Engineer: The target is a helix-turn-helix domain-containing protein from Pseudomonas: MTVQDLLKALIDKGFLQREIAKEVGVTQPTIHRALKGSSVSYELGKAIERLVERVELAEQRDDNHGANDSPACHSEAVL

The starting antibody Fv is: VH: QVQLKQSGPGLVQPSQSLSITCTVSGFSDQIIRAHWVRQSPGKGLEWLGVILLNDATDYNTPFTSRLSINKDNSKSQVFFKMNSLQSNDTAIYYCARTRGFSRGGFQYWGQGTLVTVSA VL: DILLTQSPVILSVSPGERVSFSCRASQSVEEYLHWYQQRTNGSPRLLIKYAEDLADGIPSRFSGSGSGTDFTLSINSVESEDIADYYCQQNYDEEQTFGAGTKLELK

The predicted pose of the binder on its target:
């Protein structure tokens, strides 16, 4: 998956661009450009990958506790 | 089930600080997000800010200089602090959270903490 | 900030009537518009998420519609327990906002 794909997945889960920027330590315009397909530094790419891994782990733990608190795509994820 | 329990009501003198603790219970050890919202007669419901998964915070612009949100996952607690309170900060303060990471609104709310700033 | 304008300020209805609540956004919020009920002395209760999706535990007499700037909450047959204030909220953009509310009362 590209960094652009990972960012789109975070947006679909419910993150705002500003929230992603704060979680990975960059500015919101940097995230905006990456979402539009601009190249990202190796360090930023790895930070985004790590964030996605943490988010997925957190969702998996909620599922393991029987919690039904996983984000889904609004309206499109039904069925 | 997720439950949010807030520390009790407060009477605050002008220019003093407000502190509220929200204790999260029900399943997960990790506080993935927590929002704060207040409700006042003058301004209705106002979103104040959020603390995120990596402890980053995002505050509503008017509150940036006097608001501090922190959390301690080992205690399942979120800490809300606001400085320099004035009479128009009298409100009910809520902790709230979405279902997971979704943007589907606040499924879970604390019981609210009435804060009165003496005139 | 995105302004949410709710109308009317007060709705007075008889039990069993259908009622509709209006929320208009100052700019498009797409589907990121949510509805809450608040009874006297209670915390807000999520009714509708993403403009149209019923939240967990909410009776099917509640429904939502709209997208972009114009949104409607409806109760198809009002019950006495529905006496409350109703608020819309957007979280489309970074600075989440709420409408001023509509009070539902019985005649």
């Amino acid at each position: 998956m590209t960094v652009q794909d990972l960012l789109k997945a975070l947006i679909d889960k419910g993150f705002l661009q500003r929230e992603i920027a704060k979680e990975v330590g960059v500015t919101q315009p940097t995230i905006h450009r990456a979402l539009k397909g601009s190249s990202v530094s190796y360090e930023l790419g790895k930070a985004i990958e790590r964030l996605v891994e943490r988010v997925e782990l957190a969702e998996q733990r909620d599922d393991n506790h029987g919690a039904n608190d996983s984000p889904a795509c609004h309206s499109e994820a039904v069925l | 089930q997720v439950q949010l329990k807030q520390s009790g009501p407060g009477l605050v003198q002008p220019s003093q600080s407000l502190s509220i603790t929200c204790t999260v219970s029900g399943f997960s050890d990790q506080i993935i997000r927590a929002h704060w919202v207040r409700q006042s007669p003058g301004k209705g419901l106002e979103w104040l800010g959020v603390i995120l998964l990596n402890d980053a915070t995002d505050y509503n612009t008017p509150f940036t200089s006097r608001l501090s949100i922190n959390k301690d996952n080992s205690k399942s607690q979120v800490f809300f602090k606001m400085n320099s309170l004035q009479s128009n900060d009298t409100a009910i303060y809520y902790c709230a959270r979405t279902r997971g990471f979704s943007r589907g609104g606040f499924q879970y709310w604390g019981q609210g903490t009435l804060v009165t700033v003496s005139a | 900030d995105i302004l949410l304008t709710q109308s009317p300020v007060i709705l007075s209805v008889s039990p069993g009537e259908r009622v509709s609540f209006s929320c208009r956004a100052s700019q498009s919020v797409e589907e990121y518009l949510h509805w809450y009920q608040q009874r006297t002395n209670g915390s807000p209760r999520l009714l509708i998420k993403y403009a149209e999706d019923l939240a967990d535990g909410i009776p099917s007499r509640f429904s939502g519609s709209g997208s972009g700037t114009d949104f409607t909450l409806s109760i198809n047959s009002v019950e006495s327990e529905d006496i409350a204030d109703y608020y819309c909220q957007q979280n489309y953009d970074e600075e989440q906002t709420f409408g001023a509310g509509t009070k539902l009362e019985l005649k």

Analyst: Every structure and binding effect discussed here is a computed prediction, not a measurement.

Engineer: Numbering each chain sequentially, with H: for heavy, L: for light and no prefix for the target, what do H:Leu52Phe and H:Gly104His do?

Analyst: The mutant ranks worse. H:Leu52, in CDR-H2, rests against Glu19 and Glu23, while H:Gly104 in CDR-H3 has no steady contact. No reliable pose emerges, so neither swap can be singled out.

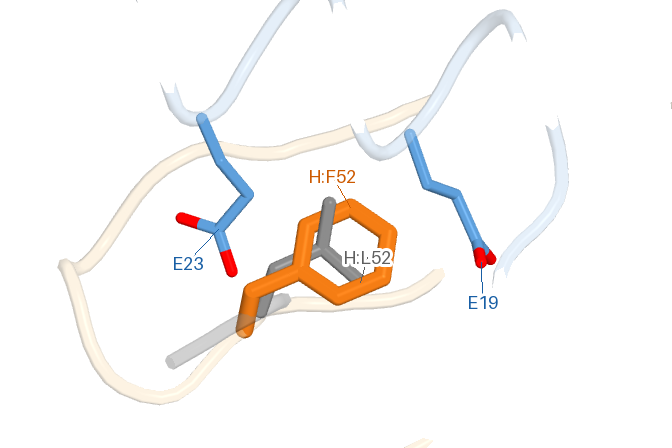
H:Leu52Phe beside Glu19 and Glu23, with the old side chain gray, the new one orange and target residues blue. The close-ups each come from a single predicted structure, whose polar contacts are dashed; some don't hold up in repeat predictions, and the text doesn't count them.

Engineer: What about H:Leu52Arg with L:Glu31Thr?

Analyst: Predicted affinity is far lower. Arginine might seem suited to those two glutamates, and L:Glu31 in CDR-L1 has no lasting contact to lose, but the pose is too uncertain to explain the drop.

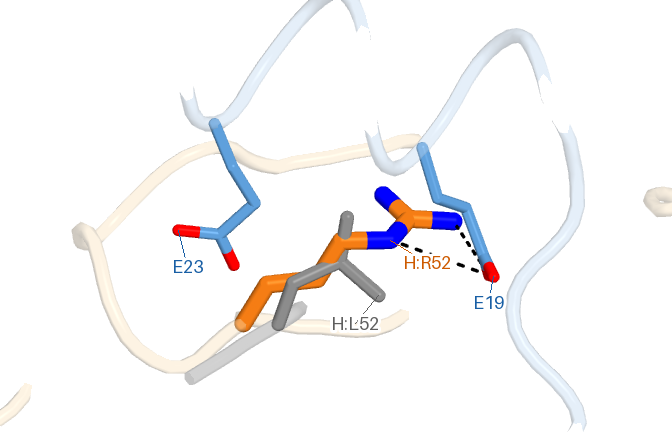
H:Leu52Arg with Glu19 and Glu23.

Engineer: And H:Leu53Phe with H:Arg97Tyr?

Analyst: That ranks worse. H:Leu53 lies against Arg54 and Val55, its backbone hydrogen-bonding to Glu23, while H:Arg97 in CDR-H3 has no steady target partner. Either ring might disturb the fit, but there is no dependable pose to confirm it.

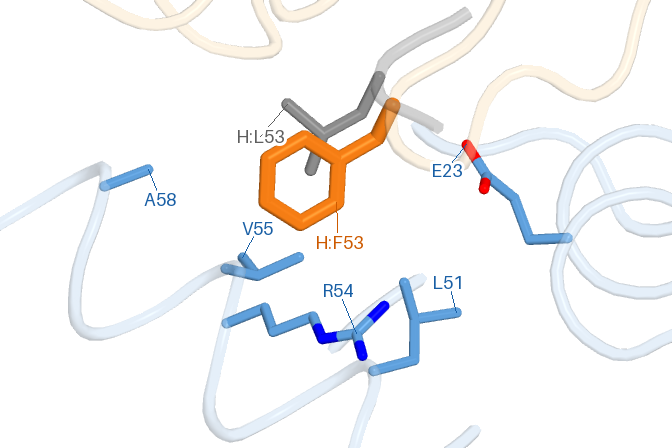
H:Leu53Phe with Glu23, Leu51, Arg54, Val55 and Ala58.

Engineer: How does H:Leu52Phe fare alongside H:Asn54Met?

Analyst: The modelled interaction gets stronger, making this the current lead. The pose shifts, and H:Phe52 adds Lys22 to its contacts. H:Met54 gives up asparagine's side-chain hydrogen bonds but keeps the backbone bond to Glu23 and nestles against Glu23, Leu51 and Arg54. Nonpolar packing plausibly suits this patch, though the swaps share the credit.

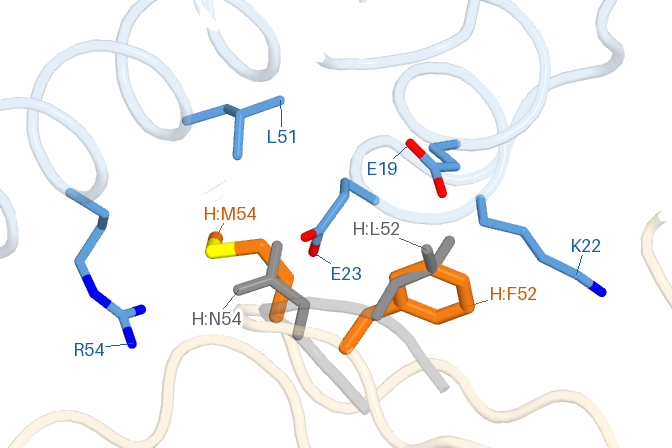
H:Asn54Met and H:Leu52Phe with Glu19, Lys22, Glu23, Leu51 and Arg54.

Engineer: What does H:Arg103Glu do in CDR-H3?

Analyst: Predicted affinity is about the same, so the current lead stays. The arginine leans on Leu16, whereas glutamate finds no steady partner. Tolerating a charge reversal suggests that this side chain contributes little.

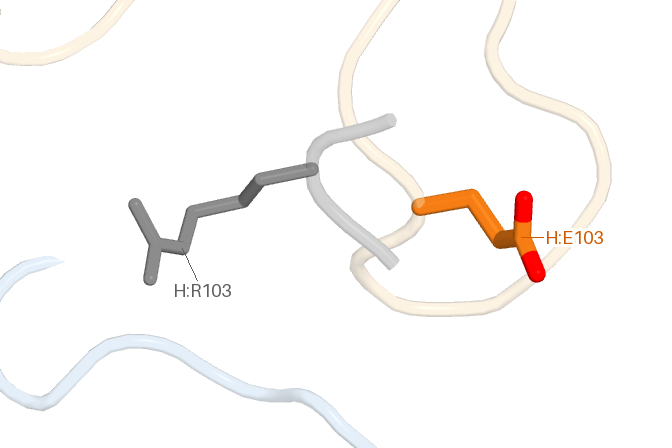
H:Arg103Glu, with no target residue close enough to be drawn.

Engineer: And H:Phe52Met with H:Phe101Leu?

Analyst: The pair is inferior by the score. H:Met52 retains the same neighbours. In CDR-H3, however, H:Phe101 spans Phe15, Val55 and Glu59, while leucine reaches only Val55. Losing the broad ring is the likelier cause.

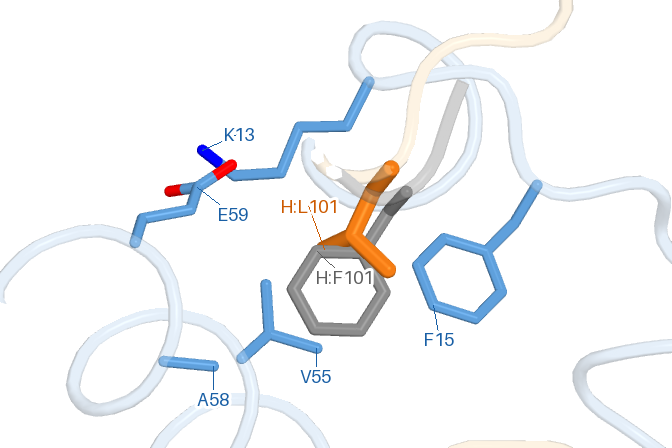
H:Phe101Leu with Lys13, Phe15, Val55, Ala58 and Glu59.

Engineer: What happens with H:Phe52Val and H:Met54Phe?

Analyst: The mutant ranks far worse. Valine may be too short to cover Glu19, Lys22 and Glu23, and a ring too rigid for methionine's place beside Leu51. Without a trustworthy pose, both are guesses.

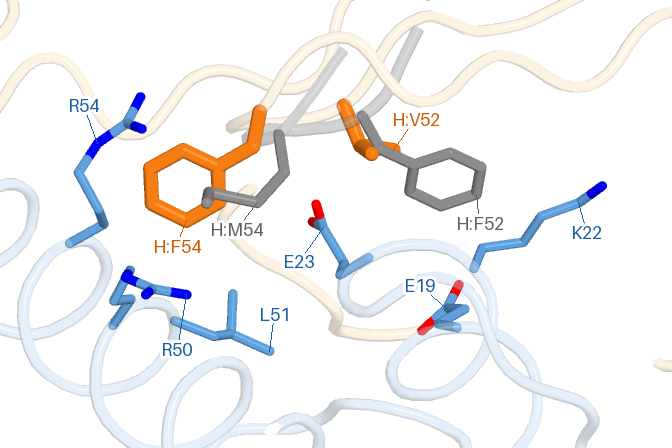
H:Met54Phe and H:Phe52Val with Glu19, Lys22, Glu23, Arg50, Leu51 and Arg54.

Engineer: How about H:Ile31Asp with L:Tyr92Leu?

Analyst: Predicted affinity is higher, and both swaps enter the current lead. In CDR-H1, an isoleucine with no steady contact becomes an aspartate that forms a salt bridge with Arg61, replacing H:Asp29 in that role as the pose shifts. In CDR-L3, L:Leu92 loses a backbone bond to Arg18 and only grazes Leu16. The new charge pairing may help, but neither swap is isolated.

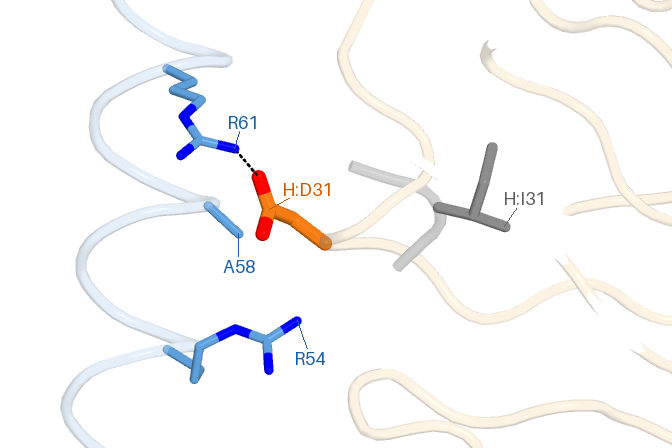
H:Ile31Asp with Arg54, Ala58 and Arg61.

Engineer: What comes of H:Asp58Thr with H:Ser102Gly?

Analyst: The modelled interaction gets weaker. Neutral threonine cannot keep the salt bridge from H:Asp58, in CDR-H2, to Lys22. Position H:102 in CDR-H3 only brushes the target with either residue, but the pose moves and H:Asp31 loses Arg61. Either swap could be responsible.

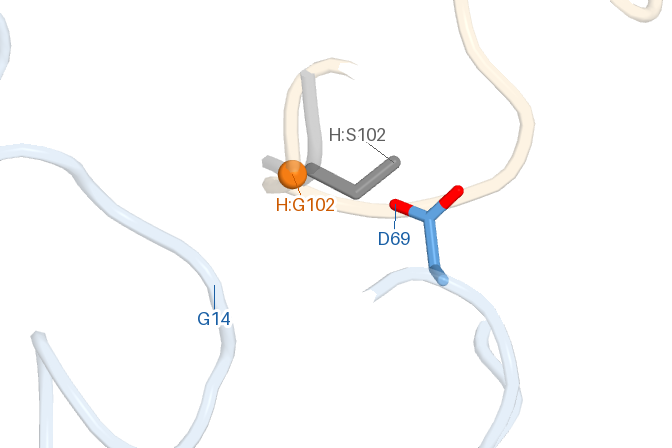
H:Ser102Gly with Gly14 and Asp69.

Engineer: And H:Asp31Glu with H:Phe101Pro?

Analyst: This mutant is far inferior by the score. The longer acid pairs with Arg54 instead of Arg61, and proline keeps Phe15, Val55 and Glu59 but loses Ala58. Proline also constrains the backbone, which may contribute to a shifted pose where H:Arg33 loses its hydrogen bond to Gly14.

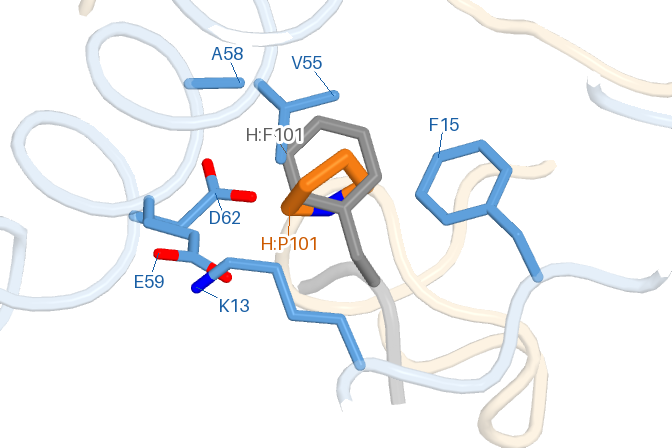
H:Phe101Pro with Lys13, Phe15, Val55, Ala58, Glu59 and Asp62.

Engineer: What does H:Ile32Tyr do alone?

Analyst: It ranks better and becomes the current lead. This CDR-H1 isoleucine has no steady contact, whereas tyrosine both presses against Asp62 and hydrogen-bonds to it. Its reach and hydroxyl seem well matched to that acid. The pose adjusts, and H:Asp29 regains its salt bridge to Arg61.

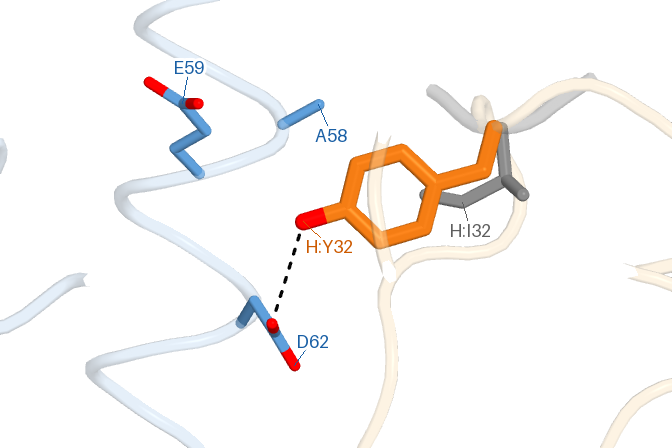
H:Ile32Tyr with Ala58, Glu59 and Asp62.

Engineer: And H:Ser102Gly by itself?

Analyst: Predicted affinity is far lower. Serine merely skims Lys13, and glycine's contacts are also faint, so direct contact explains little. Glycine may loosen CDR-H3: the pose shifts, H:Phe27 leaves His65, and H:Arg103 approaches the like-charged Arg18.

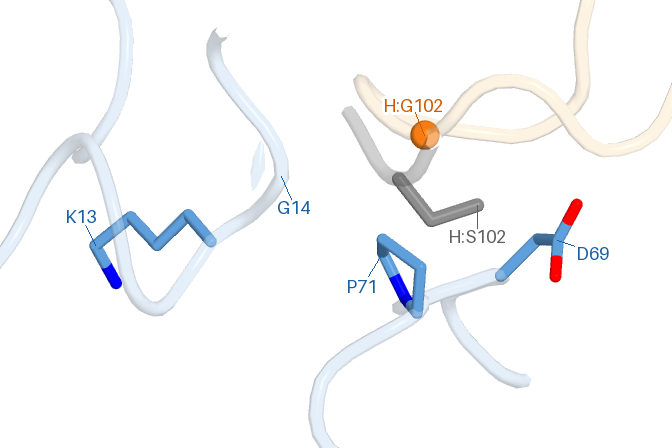
H:Ser102Gly with Lys13, Gly14, Asp69 and Pro71.

Engineer: How do H:Leu53Ile and H:Gly104His fare?

Analyst: Together they rank worse. Isoleucine, branched nearer the backbone, trades Arg54 and Val55 for Phe15, Glu23 and Leu51, and the backbone bond to Arg54 disappears. Histidine gains no steady contact. It appears in both of these histidine mutants that rank worse, so isoleucine cannot take the blame alone.

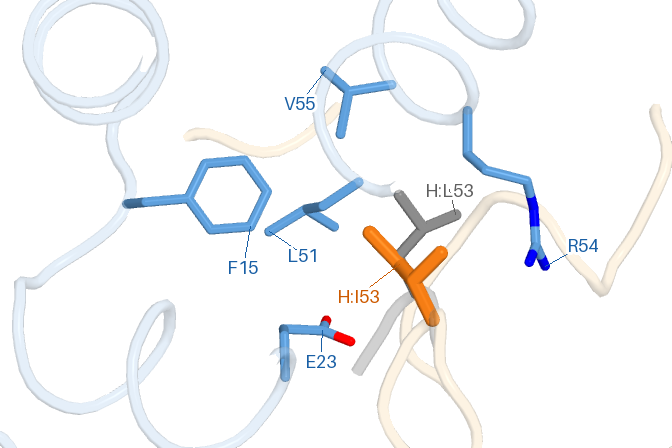
H:Leu53Ile with Phe15, Glu23, Leu51, Arg54 and Val55.

Engineer: What about H:Arg33Met with L:Asp93Glu?

Analyst: The modelled interaction gets much weaker. H:Arg33 in CDR-H1 forms a salt bridge with Glu19 and hydrogen-bonds to the Gly14 backbone. Methionine does neither and just lies against Phe15, while both CDR-H1 bridges to Arg61 vanish as the pose moves. The CDR-L3 swap loses only a faint touch on Leu16, so the missing arginine probably matters more.

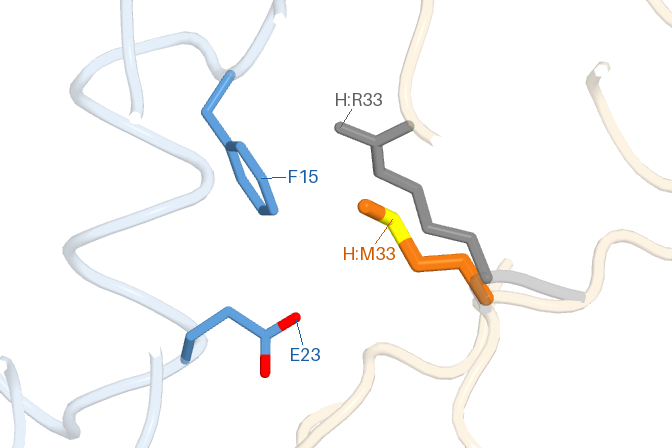
H:Arg33Met with Phe15 and Glu23.

Engineer: And H:Tyr32Ser with H:Phe101Arg?

Analyst: That ranks far worse. Serine has a hydroxyl but no longer reaches Asp62. Arginine abandons Val55, Ala58 and Glu59, settling by Gly14 and Phe15 and bonding to the Lys13 backbone. The shifted pose also puts H:Asp29 and H:Asp31 near Asp62, where repulsion may add to the loss.

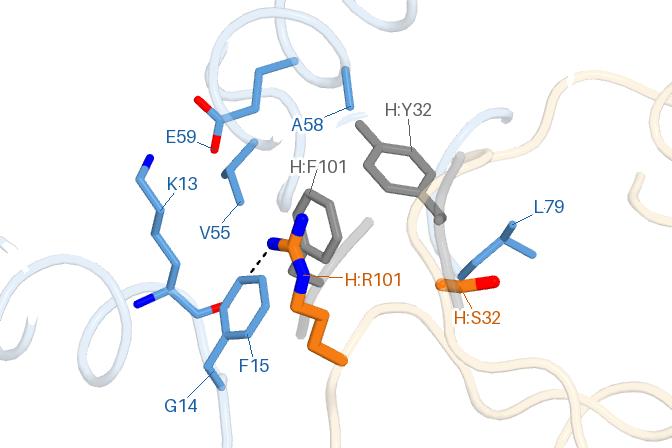
H:Phe101Arg and H:Tyr32Ser with Lys13, Gly14, Phe15, Val55, Ala58, Glu59 and Leu79.

Engineer: Which design is best overall?

Analyst: The one carrying H:Ile31Asp, H:Ile32Tyr, H:Leu52Phe, H:Asn54Met and L:Tyr92Leu. It ranks far better than the start, with a confidently predicted interface: VH: QVQLKQSGPGLVQPSQSLSITCTVSGFSDQDYRAHWVRQSPGKGLEWLGVIFLMDATDYNTPFTSRLSINKDNSKSQVFFKMNSLQSNDTAIYYCARTRGFSRGGFQYWGQGTLVTVSA VL: DILLTQSPVILSVSPGERVSFSCRASQSVEEYLHWYQQRTNGSPRLLIKYAEDLADGIPSRFSGSGSGTDFTLSINSVESEDIADYYCQQNLDEEQTFGAGTKLELK

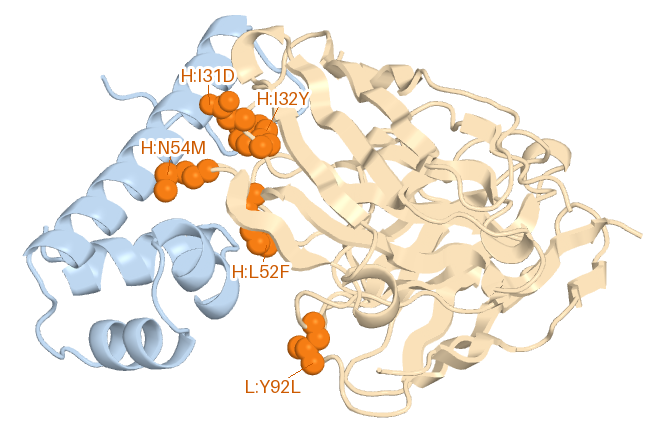
The whole final complex, with the target pale blue, the binder pale orange and side chains that differ from the start as orange spheres.

Engineer: What does this target want from a binder?

Analyst: The predictions favor nonpolar packing supported by matched charges. H:Phe101 lays a broad ring across Phe15, Val55, Ala58 and Glu59. H:Phe52, H:Leu53 and H:Met54 cover the patch around Glu23, Leu51 and Arg54, while the CDR-H2 backbone hydrogen-bonds to Lys22 and Glu23.

Acids at H:29 and H:31 face Arg61, with H:31 also reaching Arg54, and those at H:58 and L:94 meet Arg18, with H:58 also reaching Lys22. H:Arg33 pairs with Glu19, and H:Tyr32 supplies reach and a hydroxyl for Asp62.

The clearest thing to avoid is glycine at H:102, despite that position's scant contact. Mutants that replace H:Phe101 or H:Leu53, neutralize H:Arg33 or H:Asp58, or put histidine at H:104 also rank worse, though each carries a second swap, so those cautions are less certain.